Biochemist: The starting design is an 87-residue minibinder: SYEEIYRLKDELMSGEGLSLREKVELVFELLDLFSSFSPKIRKKSEELINKIRAAEGDRKKLEEKVKEAKVFIFYVYYLHVPPKPPQ

Its target is a Pseudomonas phage tail assembly chaperone-like domain-containing protein: MVNGENMTTYYYSAATSGFYNSDDHSELPGDVVEIGKELLDQLVLGNSTGLIIVPDGKGLPICVSRESLMSDDDLAGTIRQRRDSLLAESDWVSLRANETGKAVPATWLAYRTALRDLPSQAGWPRNIEWPTAPST

Modelled complex:
Amino acid sequence: MVNGENMTTYYYSAATSGFYNSDDHSELPGDVVEIGKELLDQLVLGNSTGLIIVPDGKGLPICVSRESLMSDDDLAGTIRQRRDSLLAESDWVSLRANETGKAVPATWLAYRTALRDLPSQAGWPRNIEWPTAPST
Amino acid sequence: SYEEIYRLKDELMSGEGLSLREKVELVFELLDLFSSFSPKIRKKSEELINKIRAAEGDRKKLEEKVKEAKVFIFYVYYLHVPPKPPQ
Repeated sequence: MVNGENMTTYYYSAATSGFYNSDDHSELPGDVVEIGKELLDQLVLGNSTGLIIVPDGKGLPICVSRESLMSDDDLAGTIRQRRDSLLAESDWVSLRANETGKAVPATWLAYRTALRDLPSQAGWPRNIEWPTAPST
Repeated sequence: SYEEIYRLKDELMSGEGLSLREKVELVFELLDLFSSFSPKIRKKSEELINKIRAAEGDRKKLEEKVKEAKVFIFYVYYLHVPPKPPQ
């Protein structure tokens, strides 16, 4: 048996949405569940990439996407806002074409068309594919 | 204060629309606030700040060190910052 004298115990409380450990907290909420270091590491990593930490039905912490907690209407609204920003950011392509008397490059036209057509995708709004902006 | 920490962590967690420079600034602000929590946290925070400063001028390295610092920040946040009150 290896020496485990410095082993920290970690806890999660669904009631406070808080994490606790044996080194720093002498008082713990009554609903804490013990969690392993591996689970804590997974949760921190997931949260650092944009997932949110919520309790499951047993009070254990899990990472879920923000999308999974949104209604379809709210999610669609968020996607439309981002789409409109991307269209605005690419409006220069149309201005340059007009100023030079040339057509909008086909790659940019396809990109902007795909943006406008996002709500027509079969997976809208939960499973969409964002078009990739052309190289300038 | 904890209110400032809550706000900065939420901004850093969202991440979309932030430039690498903006992420570095948020990371530095949080690490500075955390440096008062304990000598152990201060030592690690200073180490991470130094790593980020040493990576300036190399975008790939800088991104790598920012990611490393974010993981530490979220550990400190979840283990040492009281949960945000409801509302």

How does the binder sit?

Structural biologist: All structures and outcomes here are computed, not measured. The binder leans on its fourth helix. Its Lys70 hydrogen-bonds to the backbone of target Ser48, and its Tyr75, Tyr78 and His80 to target Asp41, Asn47 and Asp24, respectively. Binder Phe74, Leu79 and the loop residue Pro83 add packing.

Biochemist: Binder Tyr78 rests against target Phe19, Asn47 and Ile53. Does Y78F leave binding unchanged?

Structural biologist: Yes, predicted binding is about the same, so the parent sequence, our best so far, stays. The hydroxyl may be dispensable, but there is no reliable pose to confirm that.

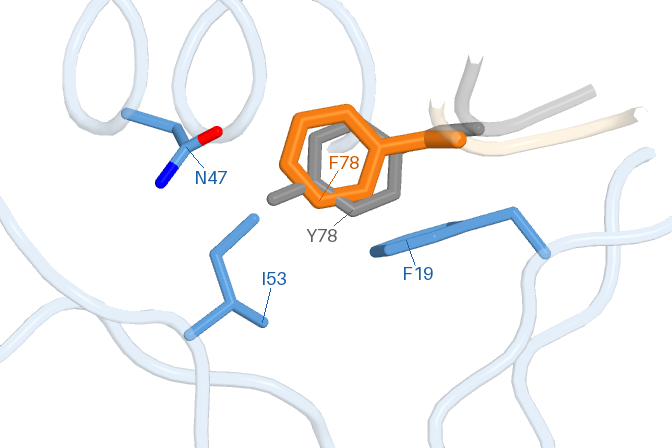
Y78F beside target Phe19, Asn47 and Ile53, with the old side chain gray, the new one orange and target residues blue. Dashes in these pictures mark polar contacts in a single prediction; the text goes by what most predictions agree on, which may be fewer bonds.

Biochemist: Lys9, in the binder's first helix, grazes target Asn47. Would you expect K9L to loosen the hold?

Structural biologist: No, the predicted hold is essentially unchanged. The leucine's placement is uncertain, but the lysine probably contributes little.

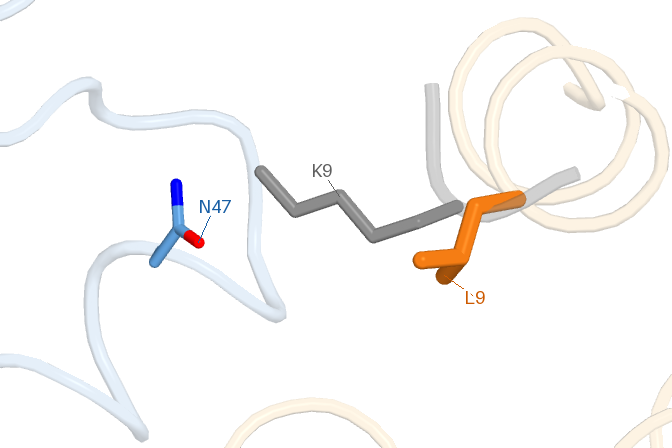
K9L beside target Asn47.

Biochemist: Binder Leu79 touches target Tyr10 and Leu40. Does L79F weaken or strengthen the association?

Structural biologist: It strengthens the predicted association, and this candidate becomes the parent sequence. Phe79 keeps those partners, adds target Phe19, Tyr20, Asn21 and His25, and hydrogen-bonds through its backbone to that histidine. The larger, flat ring likely fills this aromatic patch more fully than leucine.

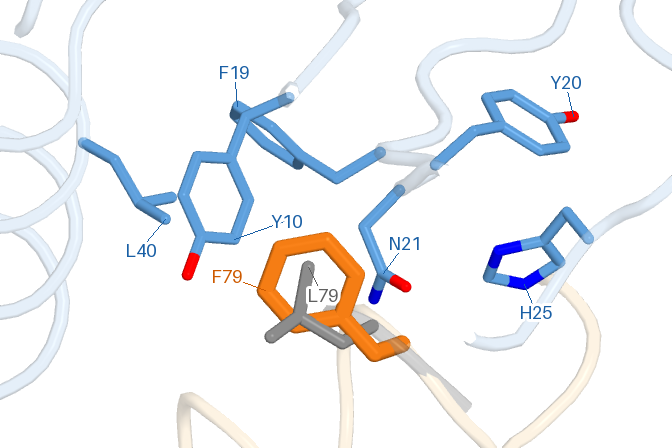
L79F among target Tyr10, Phe19, Tyr20, Asn21, His25 and Leu40.

Biochemist: Binder Met13 skims target Asn47, Gly50 and Leu51, binder Tyr75 meets target Leu40, Asp41 and Val44, and binder Tyr78 sits as before. How does M13Y+Y75W+Y78L fare against the parent sequence?

Structural biologist: It is predicted to fare worse. Tyr13 reaches target Ser48, Trp75 lies against target Tyr10, Lys37 and Leu40, and Leu78 retains only target Phe19. Losing the hydrogen bonds to target Asp41 and Asn47 may contribute, though no single substitution can be blamed.

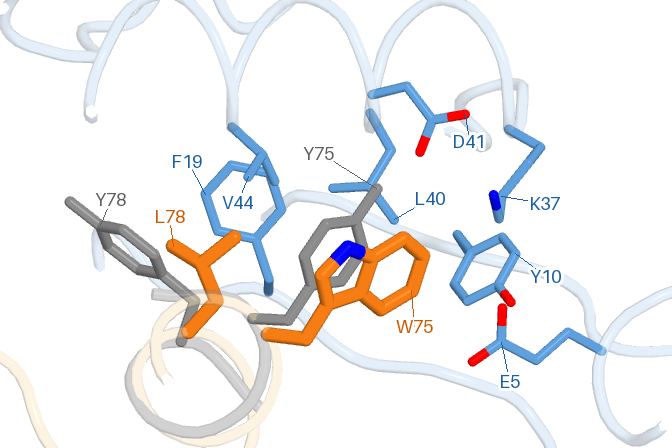
Y75W+Y78L with target residues including Tyr10, Phe19, Lys37, Leu40 and Asp41.

Biochemist: Y75N alone replaces the ring covering target Leu40 and Val44 and bonding to Asp41. Does it help, hurt or make no difference?

Structural biologist: It hurts predicted binding. No dependable pose emerges, but asparagine is plausibly too short and polar to cover that hydrophobic surface while reaching the aspartate.

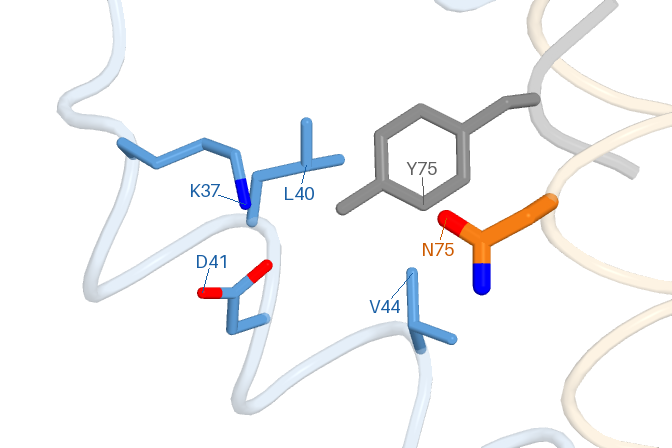
Y75N near target Lys37, Leu40, Asp41 and Val44.

Biochemist: Lys40, in the binder's third helix, has no lasting target contact. Does K40N leave binding unchanged?

Structural biologist: Yes, roughly unchanged in the prediction. Asn40 finds no partner either. Binder Lys70 settles against target Ser48, without evident benefit.

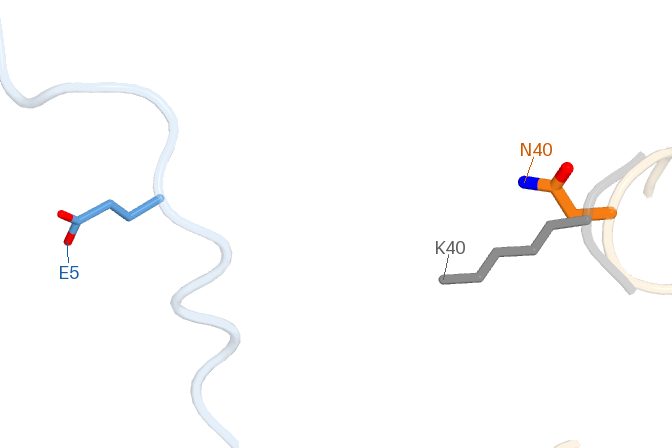
K40N with target Glu5.

Biochemist: Given binder Met13's faint contact with target Asn47, Gly50 and Leu51, would you expect M13I to loosen the hold?

Structural biologist: No, the modelled hold is much the same. Ile13 brushes those residues and target Arg66. Binder His80 loses its hydrogen bond to target Asp24, which suggests that bond matters little.

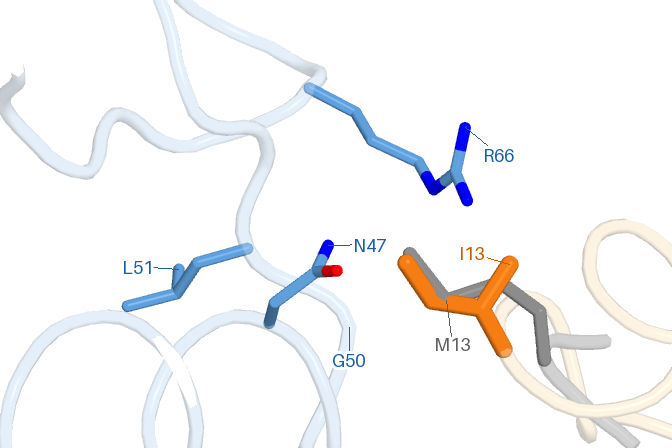
M13I near target Asn47, Gly50, Leu51 and Arg66.

Biochemist: Binder Lys9 grazes target Asn47, binder Phe74 rests on target Ser48, and binder Tyr78 spans target Phe19, Asn47 and Ile53. Does K9A+F74E+Y78H weaken or strengthen the association?

Structural biologist: It weakens the computed association. Ala9 has no steady partner, while Glu74 touches target Val44, Asn47 and Ser48. His78 keeps target Phe19 and the Asn47 bond but loses Ile53. A charge beside valine and a smaller ring could both be costly, but their effects cannot be separated.

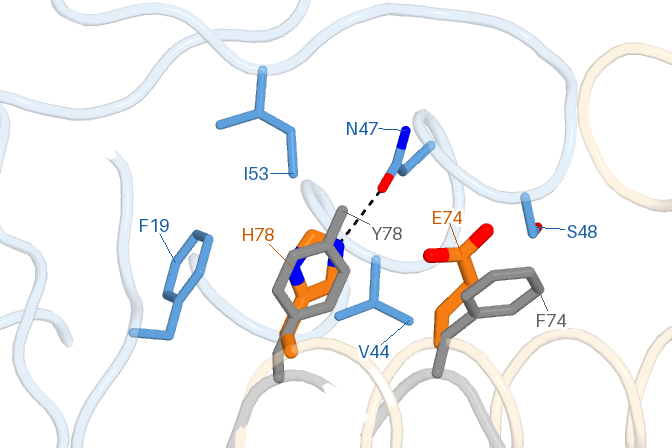
F74E+Y78H with target Phe19, Val44, Asn47, Ser48 and Ile53.

Biochemist: Binder Tyr75 and His80 bond to target Asp41 and Asp24, and binder Phe79 fills the aromatic patch. Briefly, how does Y75F+F79L+H80F fare?

Structural biologist: Far worse than the parent sequence, by prediction, and its pose is unresolved. It undoes the favorable substitution at 79 and removes the groups that bond to both aspartates, so several losses may add up.

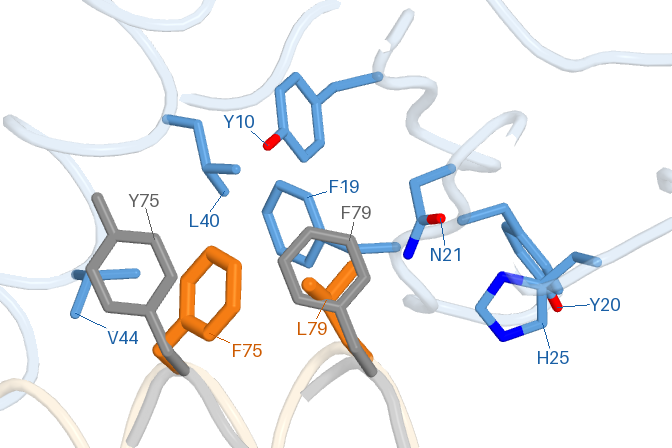
Y75F+F79L with target residues including Tyr10, Phe19, His25, Leu40 and Val44.

Biochemist: M13W puts a bulky ring where methionine skims target Asn47, Gly50 and Leu51. Would you rate it helpful, harmful or neutral?

Structural biologist: About neutral for predicted binding. Trp13 lies against target Asn47 and hydrogen-bonds to it, while its backbone bonds to target Arg66. Binder Phe74 gains target Phe19, but binder Tyr78 lets go of target Asn47 and binder His80 loses its bond. The gains and losses apparently cancel.

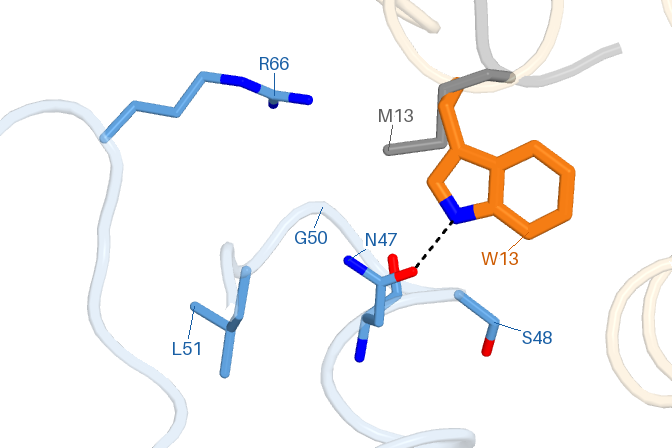
M13W beside target Asn47, Ser48, Gly50, Leu51 and Arg66.

Biochemist: Binder Lys67 is on the fourth helix but makes no consistent contact. Does K67V leave binding unchanged?

Structural biologist: Yes, computed binding hardly moves. Binder Lys70 again nestles against target Ser48, but Val67 stays unengaged, probably outside the useful surface. The parent sequence still carries only L79F.

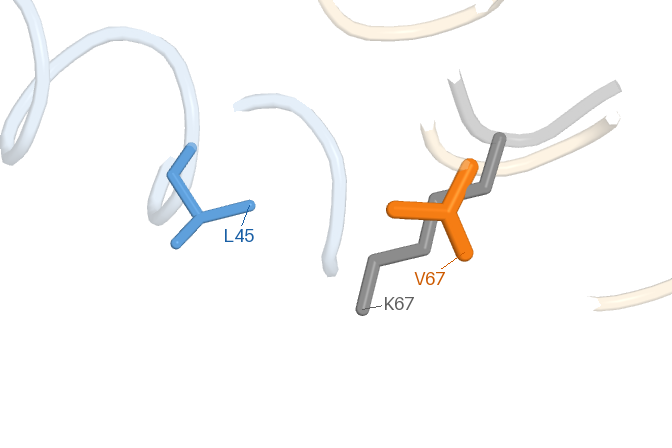
K67V with target Leu45.

Biochemist: Val27 and Leu33, in the binder's second helix, lack steady target contacts, and its Val71 only just reaches target Val44. Would you expect V27A+L33I+V71I to loosen the hold?

Structural biologist: No, it tightens the predicted hold, and all three enter the parent sequence. Ile71 presses against target Val44, while Ala27 and Ile33 remain off the interface. Binder Met13 and Lys70 gain packing with target Ser48, and Met13 forms a backbone-to-backbone hydrogen bond with target Gly50, though binder Tyr78 eases off target Asn47. Isoleucine's extra carbon may close a gap, but the other substitutions could also adjust how the helices sit.

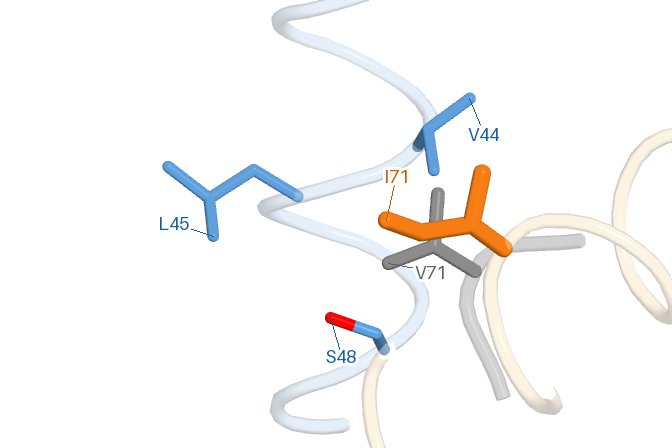
V71I beside target Val44, Leu45 and Ser48.

Biochemist: Glu16 lies in a binder loop with no regular target partner. Does E16P weaken or strengthen the association?

Structural biologist: It is predicted to weaken it. Pro16 has no partner either, yet binder Met13 loses its bond to target Gly50, and binder Phe74 and Pro83 lose target Leu43 and Gly18, respectively. Proline restricts the backbone, which may displace the nearby end of the first helix.

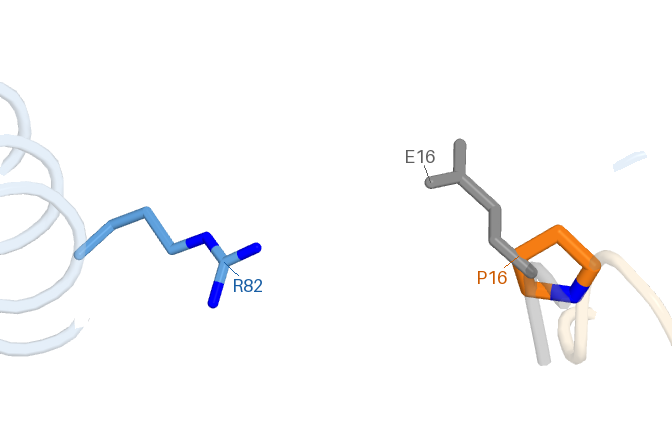
E16P with target Arg82.

Biochemist: Binder Ser14 brushes target Gly50, while binder Lys70 and Ile71 hold target Ser48 and Val44. How does S14A+K70R+I71Q compare with the parent sequence?

Structural biologist: It fares far worse in the prediction. Ala14 has no steady contact, Arg70 keeps the bond to target Ser48 without the packing, and Gln71 merely skims target Val44 and Leu45. The bond to target Gly50 goes, as do binder Phe74's contacts with target Leu43 and Ile53. A polar amide facing hydrophobic residues is a plausible cause, though it is not isolated here.

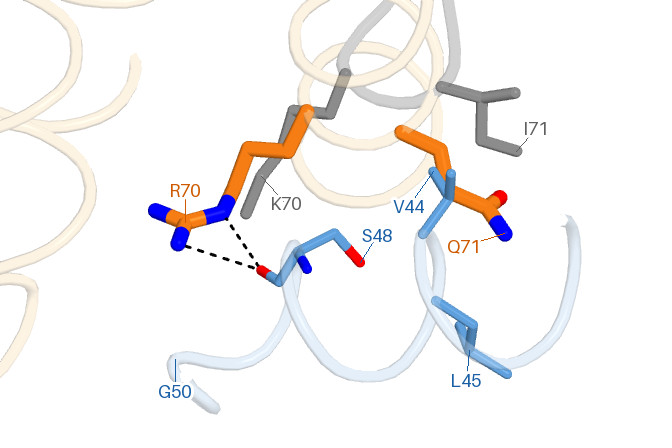
K70R+I71Q near target Val44, Leu45, Ser48 and Gly50.

Biochemist: Binder Pro83 now lies against target Ser17 and Gly18. Rate P83T: helps, hurts or neutral?

Structural biologist: It hurts modelled binding. Thr83 makes only glancing contact with target Thr16, Ser17 and Gly18. Proline's rigid ring probably holds the loop snugly against that strand.

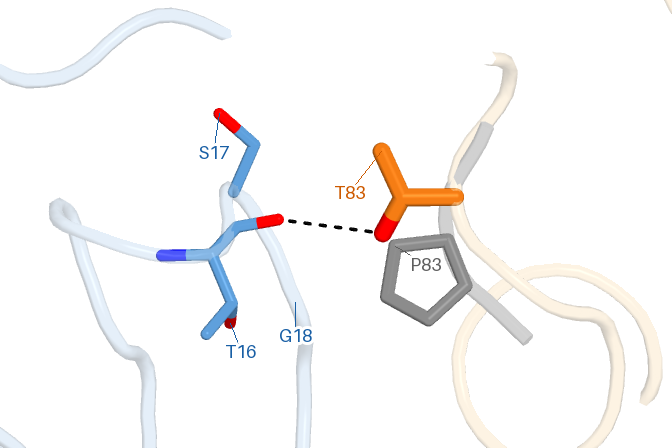
P83T beside target Thr16, Ser17 and Gly18.

Biochemist: Binder Asp10 grazes target Arg66, binder Tyr78 touches target Phe19 and Ile53, and binder Phe79 occupies the aromatic patch. Does D10E+Y78F+F79K leave binding unchanged?

Structural biologist: No, predicted binding falls sharply, and the pose shifts. Glu10 has no stable partner, and the bond to target Gly50 disappears. Phe78 spreads onto target Leu40, Leu43, Val44 and Asn47, but Lys79 retains packing only with target Tyr10 and Leu40, plus a backbone bond to Asn21. Since Y78F alone is about neutral in the starting design, I suspect the charge in the aromatic patch, though this candidate cannot prove it.

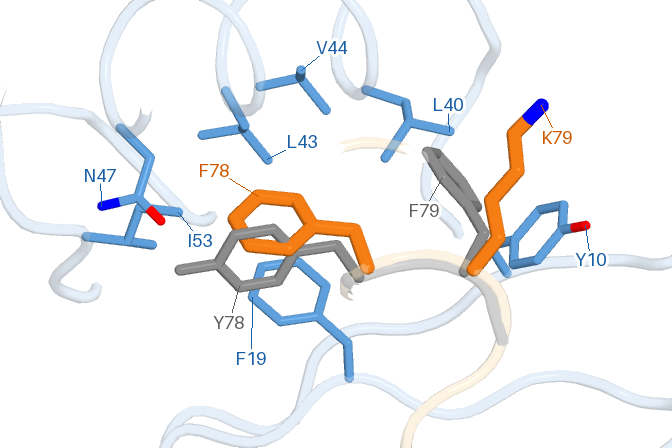
Y78F+F79K, with the old binder laid onto the new pose, among target Tyr10, Phe19, Leu40, Leu43, Val44, Asn47 and Ile53.

Biochemist: Binder Phe74 now contacts target Leu40, Leu43, Val44, Asn47 and Ile53. Would you expect F74L to loosen the hold?

Structural biologist: No, it greatly tightens the predicted hold and joins the parent sequence. Leu74 sits against target Val44, Asn47 and Ser48, and binder Ile71 gains target Leu45. Binder Met13 and Pro83 give up target Ser48 and Ser17, respectively. The smaller side chain may let the helices seat more comfortably, but the contacts alone do not explain so large a gain.

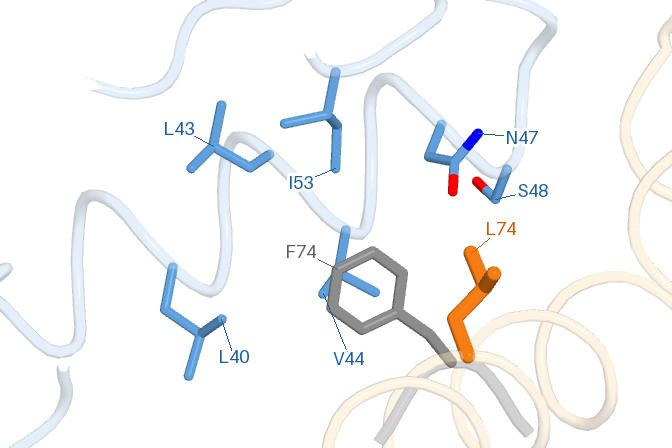
F74L among target Leu40, Leu43, Val44, Asn47, Ser48 and Ile53.

Biochemist: Which candidate is best overall?

Structural biologist: The one carrying V27A+L33I+V71I+F74L+L79F, with a confidently modelled interface and far better predicted binding than the start: SYEEIYRLKDELMSGEGLSLREKVELAFELLDIFSSFSPKIRKKSEELINKIRAAEGDRKKLEEKVKEAKIFILYVYYFHVPPKPPQ

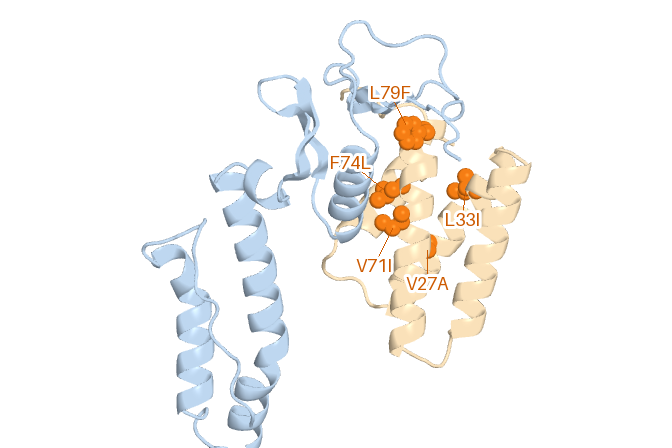
The final complex, with the target pale blue, the binder pale orange and side chains that differ from the start as orange spheres.

Biochemist: So what does this target want from a binder?

Structural biologist: The predictions favor a closely fitted, largely hydrophobic face on the binder's fourth helix. That means phenylalanine at 79 for the patch around target Tyr10, Phe19 and His25, and leucine rather than phenylalanine at 74. Isoleucine at 71 appears to suit target Val44 and Leu45, although it is only assessed alongside other substitutions.

Around these, they favor tyrosine at 75, covering target Leu40 and Val44 while bonding to Asp41, and a tyrosine or phenylalanine ring at 78 against target Phe19 and Ile53. At the edges, binder Lys70 bonds to target Ser48, the backbone of binder Met13 pairs with target Gly50, and binder Pro83 rests on target Thr16 and Gly18.

They disfavor asparagine at 75, threonine at 83 and proline at 16. Evidence from combined substitutions also argues against polar or charged side chains at 71, 74 and 79. The single substitutions at 9, 13, 40 and 67 change little, so the predictions point to side-chain fit at the center of the interface, where bigger is not always better.